# Varying a nanobody against a stress-response A/B barrel protein

The target was a stress-response A/B barrel domain-containing protein from Actinomycetota.

Target sequence: MLNHVVLMKFSDPGDAPVARDLLEGLKDRIGQIRELTVGLDTTGSALSYDLCLVTVHESADDLRGYQDHPAHLEVAGWIRPRLAARAVVDHES

Starting nanobody: QVQLVESGGGLVQAGGSLRLSCAASGRTDGIYTMGWFRRAPGKEREFVATILLLSGRTFYTDSVKGRFTISRDHAKNTVSLQMNSLRPEDTAVYYCAAQAYYHDSSGGEYQDYWGQGTRVTVSA

Computed backbone of the complex, before any changes:
């Protein structure tokens, strides 16, 4: 299984709960997602981001299909201009 | 590859209404998000409203909630902003914005498109 882990920091931290809601809505709309979890940061340290997204896919092809899915592109289009920083790790488990 | 043309700006007295329109042309099938930004004299461009074209979800900056309504007509590739209860503080150049994503042989990426703007002046 391929794990797509994304950390997001928003220019306005108040956008993180909205992004969580939009991202959680993707699970039932995109067949290439096996699992989806979204967590908001609760500690607020100097190194903290605001949101962690984890999606689980059967393959790299499924990850690409998820990322190119119209529902994902729409949500990512809302999120992208509101980000101050983004980091990604893709790993197998 | 996308052109955005705004219309509907003008001069209106406080408390009045205006409806802005933005017509998209070109490769419009790649557009996933459309919205409105504004720039008041001497200020930075600020977000006003956006619509997610697939889900229909809308978002507004706090100062316009309850007064402005964004909508899309899919058949005409047009996004509108209905502005009610206008205030002098709403005076600005209003810009239509769109985000598109296109696949090609080199992969895909988001493209940002902006209109030239339409001026809205709200007199006291």
């Amino acid at each position: 299984m391929l794990n797509h882990v994304v950390l997001m920091k928003f220019s306005d931290p108040g956008d993180a709960p909205v992004a969580r809601d939009l991202l959680e809505g993707l699970k039932d709309r995109i067949g290439q997602i096996r699992e989806l979890t979204v967590g908001l940061d609760t500690t607020g340290s100097a190194l903290s981001y605001d949101l962690c997204l984890v999606t689980v896919h059967e393959s790299a092809d499924d990850l690409r299909g998820y990322q190119d899915h119209p529902a994902h592109l729409e949500v990512a289009g809302w999120i992208r201009p509101r980000l101050a920083a983004r980091a990604v790790v893709d790993h197998e488990s | 590859q996308v052109q955005l043309v705004e219309s509907g700006g003008g001069l209106v007295q406080a408390g009045g209404s205006l409806r802005l329109s933005c017509a998209a042309s070109g490769r419009t099938d790649g557009i996933y998000t459309m919205g409105w930004f504004r720039r008041a004299p001497g200020k930075e461009r600020e977000f006003v409203a956006t619509i997610l074209l697939l889900s229909g979800r809308t978002f507004y900056t706090d100062s316009v909630k309850g007064r402005f309504t964004i909508s899309r007509d899919h058949a005409k590739n047009t996004v509108s902003l209905q502005m009610n209860s206008l205030r002098p503080e709403d005076t600005a150049v209003y810009y239509c914005a769109a985000q598109a994503y296109y696949h090609d042989s080199s992969g895909g990426e988001y493209q940002d498109y902006w209109g030239q703007g339409t001026r809205v002046t709200v007199s006291a």

All structures and binding changes were computed predictions, not laboratory measurements.

## Round 1: Leu52 to Tyr

The short version for Leu52 to Tyr, in the binder's CDR2 (numbering is sequential along each chain): no predicted change in binding. Leucine had rested against the target's Glu74 and Trp78. Tyrosine touched Glu74 and Gly77 and hydrogen-bonded to the Glu74 backbone. The pose shifted, and among other changes binder Arg57 gained a salt bridge to Glu74 while binder Leu53 lost its backbone hydrogen bond there. Gains and losses may have cancelled, and Leu52 stayed.

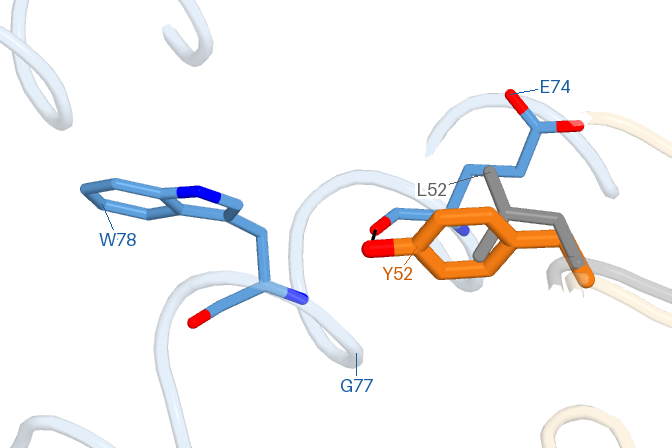
Leu52 to Tyr, with the old binder laid onto the new pose, the old side chain gray, the new one orange, and target Glu74, Gly77 and Trp78 blue. In every panel, a dashed line is a polar contact in that particular model; the text goes by what most predictions agree on, which may be fewer bonds.

## Round 2: Phe59 to Asn

What Phe59 to Asn in CDR2 did to predicted binding, relative to the running best, was reduce it sharply. Phenylalanine had covered a hydrophobic patch formed by the target's Val18, Leu22 and Trp78. The variant could not be placed reliably, but a small polar amide is plausibly a poor partner for such a surface.

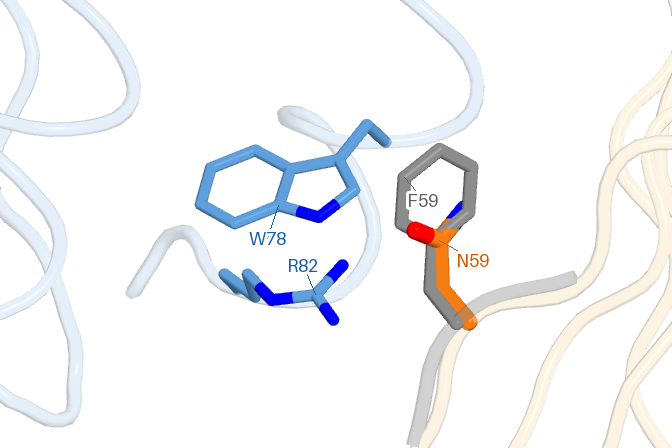
Phe59 to Asn near target Trp78 and Arg82, with the old binder laid onto the new pose.

## Round 3: Phe59 to Tyr

Due to Phe59 to Tyr, the modelled interaction was undermined. The mutation added only a hydroxyl to the ring that had met target Val18, Leu22 and Trp78, yet the pose became uncertain. The patch may tolerate neither added polarity nor added length.

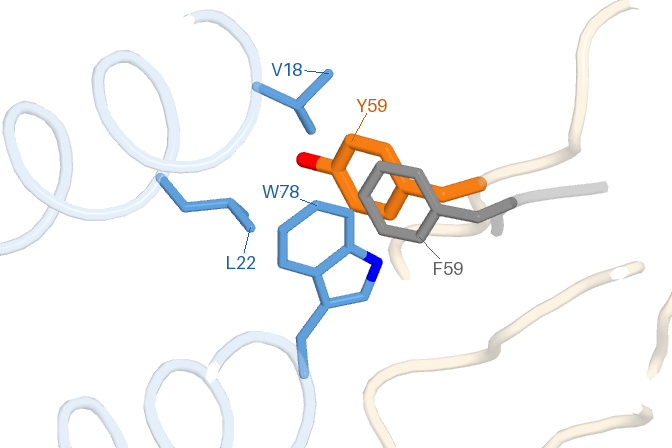
Phe59 to Tyr with target Val18, Leu22 and Trp78.

## Round 4: Leu52 to Thr

Judged against the running best, the Leu52 to Thr variant's predicted hold was looser. Threonine is shorter and branches next to the backbone, so it may not reproduce leucine's fit against target Glu74 and Trp78. No dependable pose was available to check this, and the starting design remained the running best.

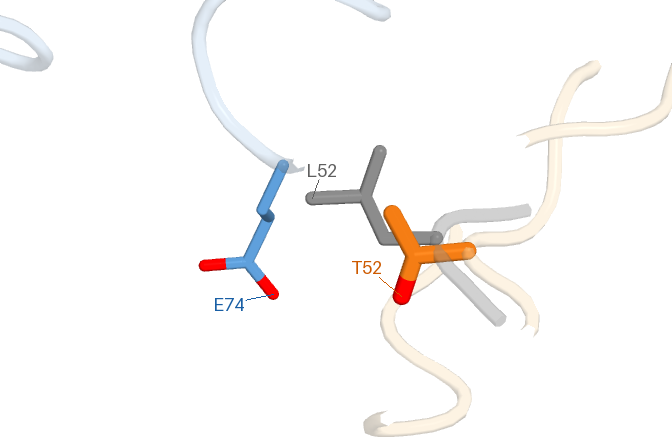
Leu52 to Thr beside target Glu74, with the old binder laid onto the new pose.

## Round 5: Phe59 to Ile

In short, Phe59 to Ile gave better predicted binding. Isoleucine met the same target residues as the ring had: Val18, Leu22 and Trp78. Elsewhere, binder Thr33 and Leu54 settled against target Glu74, and binder Gln99 hydrogen-bonded to the target's Gly77 backbone. Binder Leu52 drew away from Trp78, as did binder His103 from target Asp68.

A more compact hydrophobic side chain may have let the neighbouring loops seat better. Ile59 was carried forward.

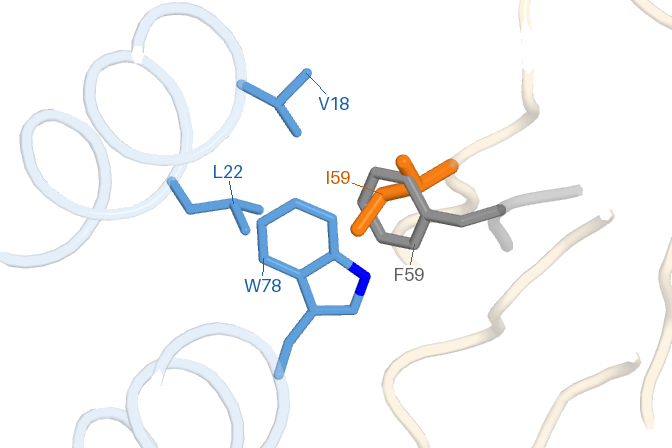
Phe59 to Ile with target Val18, Leu22 and Trp78.

## Round 6: Leu54 to Phe

The effect of Leu54 to Phe in CDR2 was to improve computed binding over the running best. Leucine had touched target Pro70, Ala71 and Glu74 and made a backbone hydrogen bond to Glu74. Phenylalanine preserved all this and also reached His69, in the loop just before that helix.

The wider coverage may have helped, even though binder Ile59 lost touch with target Val18 and binder Arg57 came near the like charge of target Arg29. Phe54 joined Ile59 in the running best.

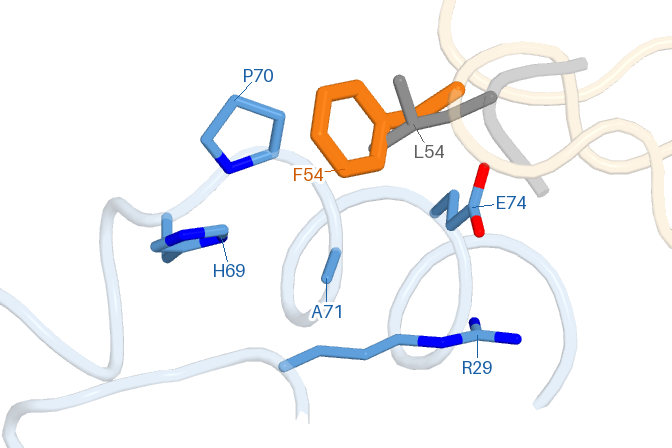
Leu54 to Phe with target Arg29, His69, Pro70, Ala71 and Glu74.

## Round 7: Tyr110 to Ile

With Tyr110 to Ile in CDR3, the predicted interaction was weakened. Both side chains lay against target Ala76, Gly77 and Arg80, but the salt bridge between binder Asp112 and Arg80 disappeared. A broad ring may help hold that arginine in position, so the cost of a mutation can show up at a neighbour. The mutation was dropped.

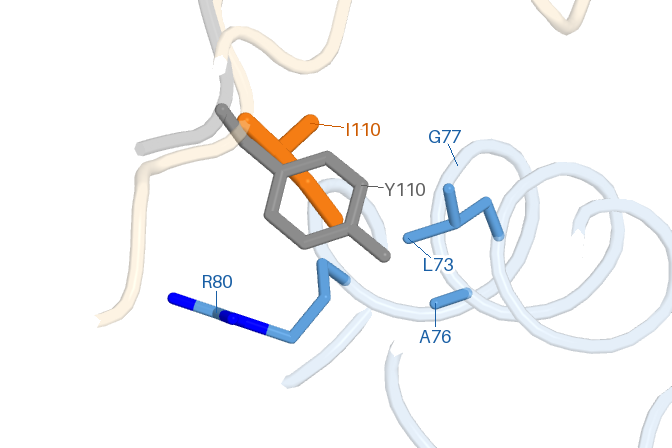
Tyr110 to Ile with target Leu73, Ala76, Gly77 and Arg80.

## Round 8: Ile59 to Phe

Compared with the running best, the Ile59 to Phe reversion had a looser modelled grip. The ring regained target Val18 while keeping Leu22 and Trp78, and binder His103 gained a hydrogen bond to target Asp68. However, binder Thr50 parted from Trp78 and binder Tyr32 from target Pro70. The bulkier residue may have disturbed the surrounding fit, and Ile59 stayed.

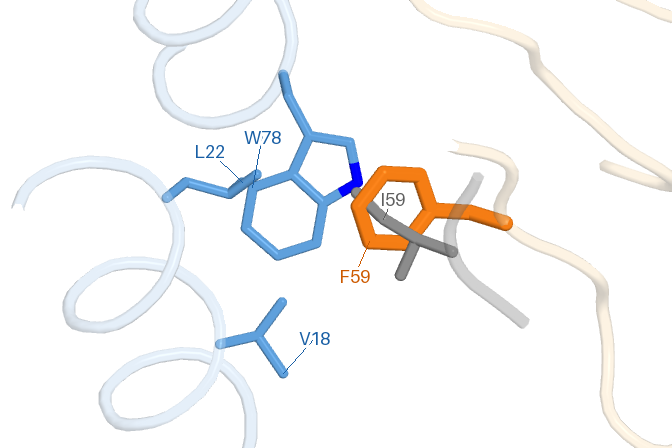
Ile59 to Phe with target Val18, Leu22 and Trp78.

## Round 9: Tyr110 to Trp

The short version for Tyr110 to Trp: much better predicted binding. Tryptophan kept tyrosine's contacts with target Ala76, Gly77 and Arg80 and extended to Leu73, while binder Gln99 picked up target Pro81.

Alanine and glycine leave a shallow hollow on a helix, and the large, flat indole probably filled it better than tyrosine or isoleucine could. Trp110 was carried forward with Phe54 and Ile59.

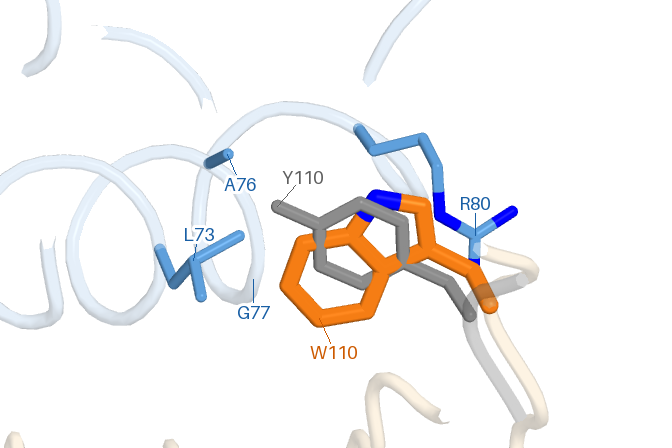
Tyr110 to Trp with target Leu73, Ala76, Gly77 and Arg80.

## Round 10: Phe54 to Glu

What Phe54 to Glu did to expected binding was essentially nothing. Glutamate gave up target His69 and Ala71 but still touched Pro70 and Glu74 and kept the backbone hydrogen bond. Reaching His69 was therefore not essential, and the contacts do not explain why glutamate matched phenylalanine when leucine had not. Phe54 was retained.

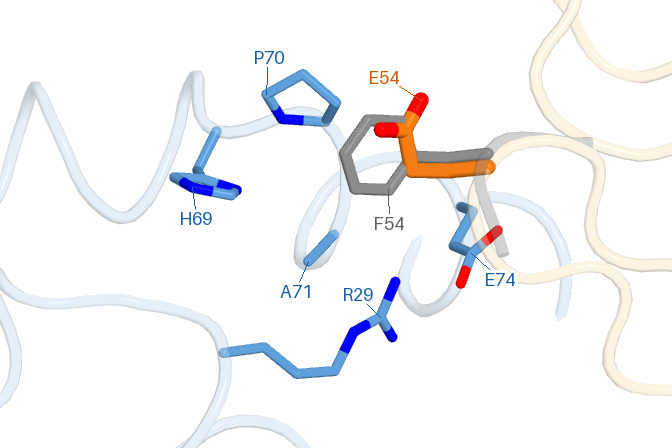
Phe54 to Glu with target Arg29, His69, Pro70, Ala71 and Glu74.

## Round 11: His103 to Arg

After His103 to Arg in CDR3, the computed interaction was about as strong as before. Histidine had only grazed target Asp68, whereas arginine formed a salt bridge with it. Such a pair may barely repay the cost of shedding water and immobilizing a long side chain. His103 stayed.

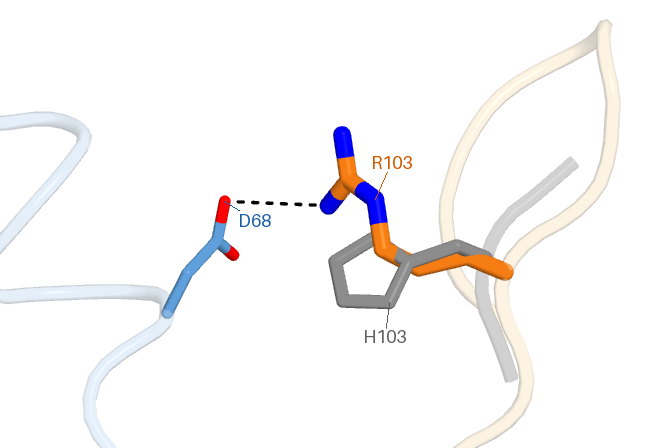
His103 to Arg with target Asp68.

## Round 12: Phe54 to Trp

Judged against the running best, the Phe54 to Trp variant's predicted hold was neither firmer nor looser. Tryptophan kept target Pro70, Ala71 and Glu74, along with the backbone hydrogen bond, but missed His69. The larger ring apparently offered no advantage here and was not adopted.

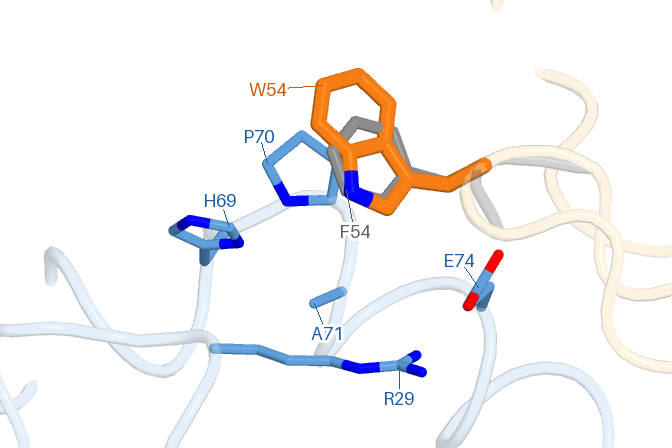
Phe54 to Trp with target Arg29, His69, Pro70, Ala71 and Glu74.

## Round 13: Leu52 to Asn

In brief, Leu52 to Asn gave far worse predicted binding. Leucine had leaned on target Glu74, while the variant had no trustworthy placement. Asparagine is roughly similar in shape but polar, which suggests that a nonpolar body matters at this position.

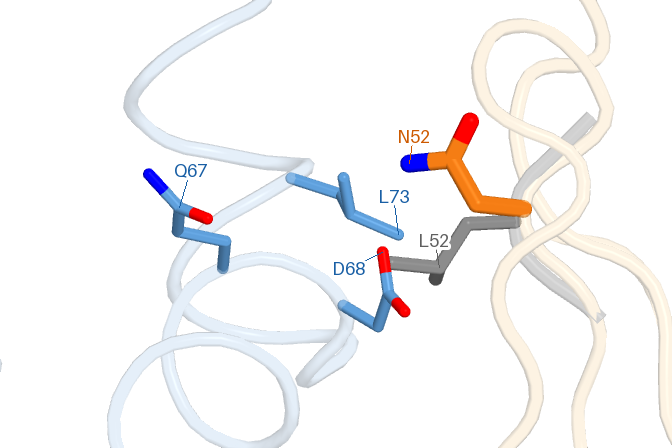
Leu52 to Asn near target Gln67, Asp68 and Leu73, with the old binder laid onto the new pose.

## Round 14: Phe54 to Pro

Relative to the running best, Phe54 to Pro reduced modelled binding. Proline still touched target Pro70 and Glu74 but lost His69, Ala71 and the backbone hydrogen bond to Glu74.

Glutamate had shed the same packing without penalty, so the hydrogen bond is the likelier cause. Proline has no backbone NH to donate, and its ring may also strain the loop. Phe54 remained.

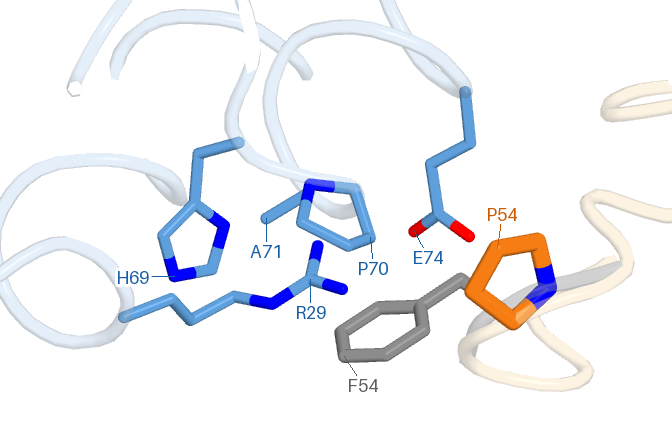
Phe54 to Pro with target Arg29, His69, Pro70, Ala71 and Glu74.

## Round 15: Tyr101 to Phe

Tyr101 to Phe in CDR3 left the predicted interaction undisturbed. Either ring sat against target Leu73, so the hydroxyl appeared dispensable in this design. The running best kept Tyr101.

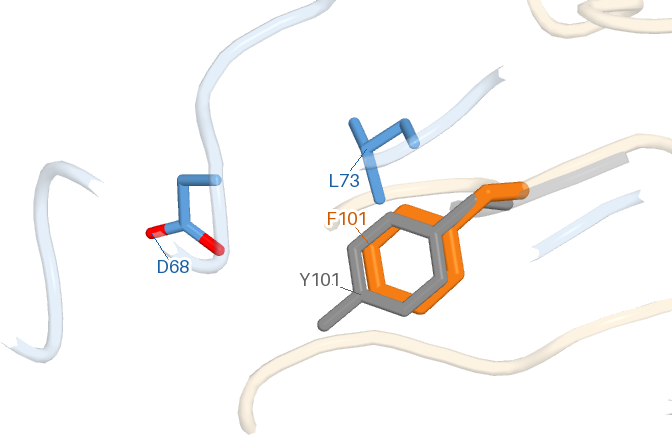
Tyr101 to Phe with target Asp68 and Leu73.

## Round 16: Ile59 to Phe

Against a running best that now carried Trp110, Ile59 to Phe again loosened the computed hold. The ring added target Val18 to Leu22 and Trp78, and binder Leu52 regained Trp78, but binder Gln99 lost contact with target Gly77. The side effects differed from round 8, so no single lost contact explains the preference for isoleucine, which stayed.

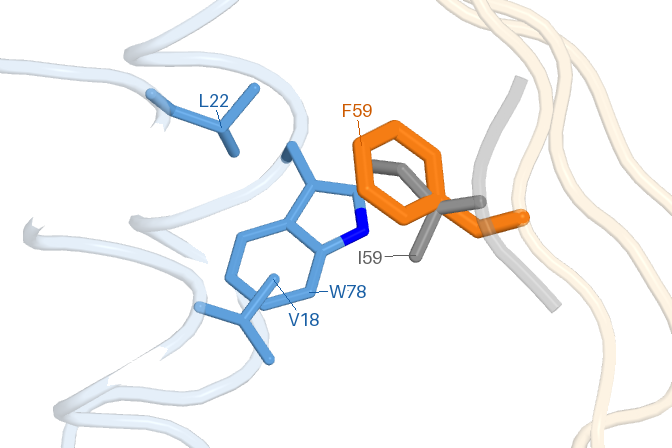
Ile59 to Phe with target Val18, Leu22 and Trp78.

## Round 17: Tyr32 to Arg

The short version for Tyr32 to Arg in CDR1: no expected change in binding. Arginine kept tyrosine's contacts with target Leu73 and Glu74 but not Pro70, and binder Gln99 slipped off target Pro81. Arginine's long carbon chain may have stood in for much of the ring. Tyr32 was retained.

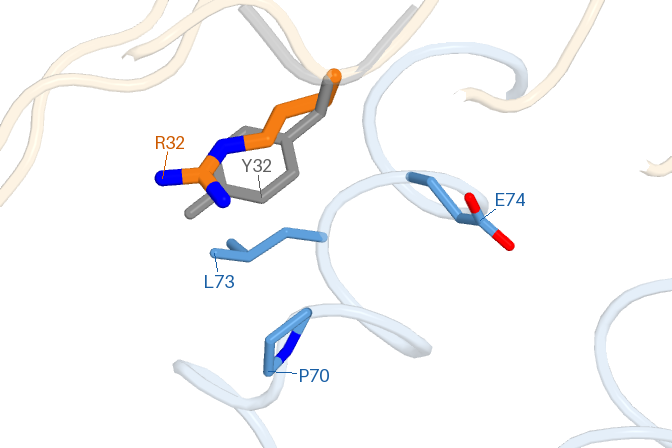
Tyr32 to Arg with target Pro70, Leu73 and Glu74.

## Round 18: Leu52 to Ile

What Leu52 to Ile did to predicted binding was reduce it greatly. Leucine had lain against target Glu74, but its isomer yielded no reliable pose. Hydrophobicity alone was evidently not enough. Branching next to the backbone, shared with threonine, may fit poorly here.

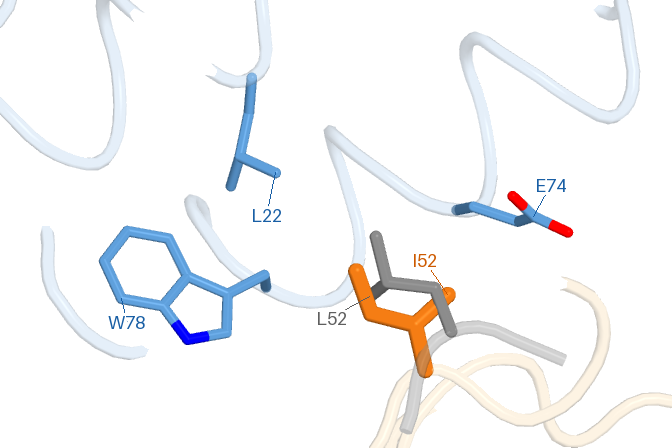
Leu52 to Ile with target Leu22, Glu74 and Trp78.

## The resulting design: Leu54 to Phe, Phe59 to Ile and Tyr110 to Trp

The best design overall came from round 9 and carried these three mutations. It had a confidently modelled interface and was predicted to bind far better than the start.

Final nanobody: QVQLVESGGGLVQAGGSLRLSCAASGRTDGIYTMGWFRRAPGKEREFVATILLFSGRTIYTDSVKGRFTISRDHAKNTVSLQMNSLRPEDTAVYYCAAQAYYHDSSGGEWQDYWGQGTRVTVSA

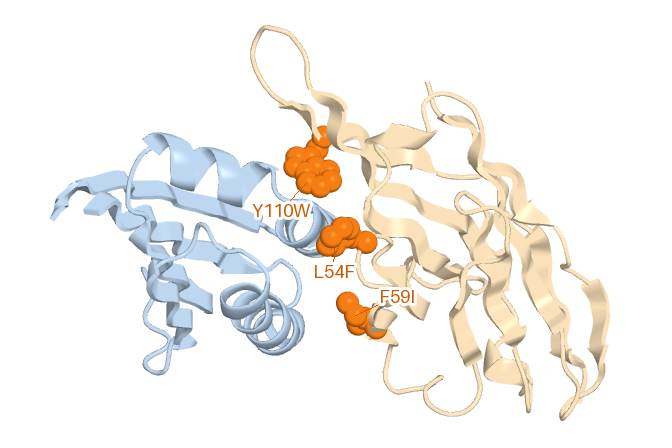
The whole final complex, with the target pale blue, the binder pale orange and the side chains that differ from the start as orange spheres.

## What this target wants from a binder

The predictions favor a binder that covers the target's helical stretch from Pro70 to Pro81. Target Glu74 is the polar hub, hydrogen-bonded by binder Ser55 and the backbone of position 54, while binder Asp112 pairs with target Arg80.

On the binder, they favor a large aromatic at 110, ideally tryptophan, over target Ala76 and Gly77. Position 59 suits a compact hydrophobic residue, isoleucine, against target Leu22 and Trp78. Position 52 suits leucine, with tyrosine tolerated in a shifted pose. At 54, phenylalanine outperformed leucine, and glutamate or tryptophan did about as well as phenylalanine. Positions 32, 101 and 103 each accepted the one alternative tried, without gain.

The predictions argue against asparagine, threonine or isoleucine at 52, proline at 54, asparagine, tyrosine or phenylalanine at 59, and isoleucine at 110.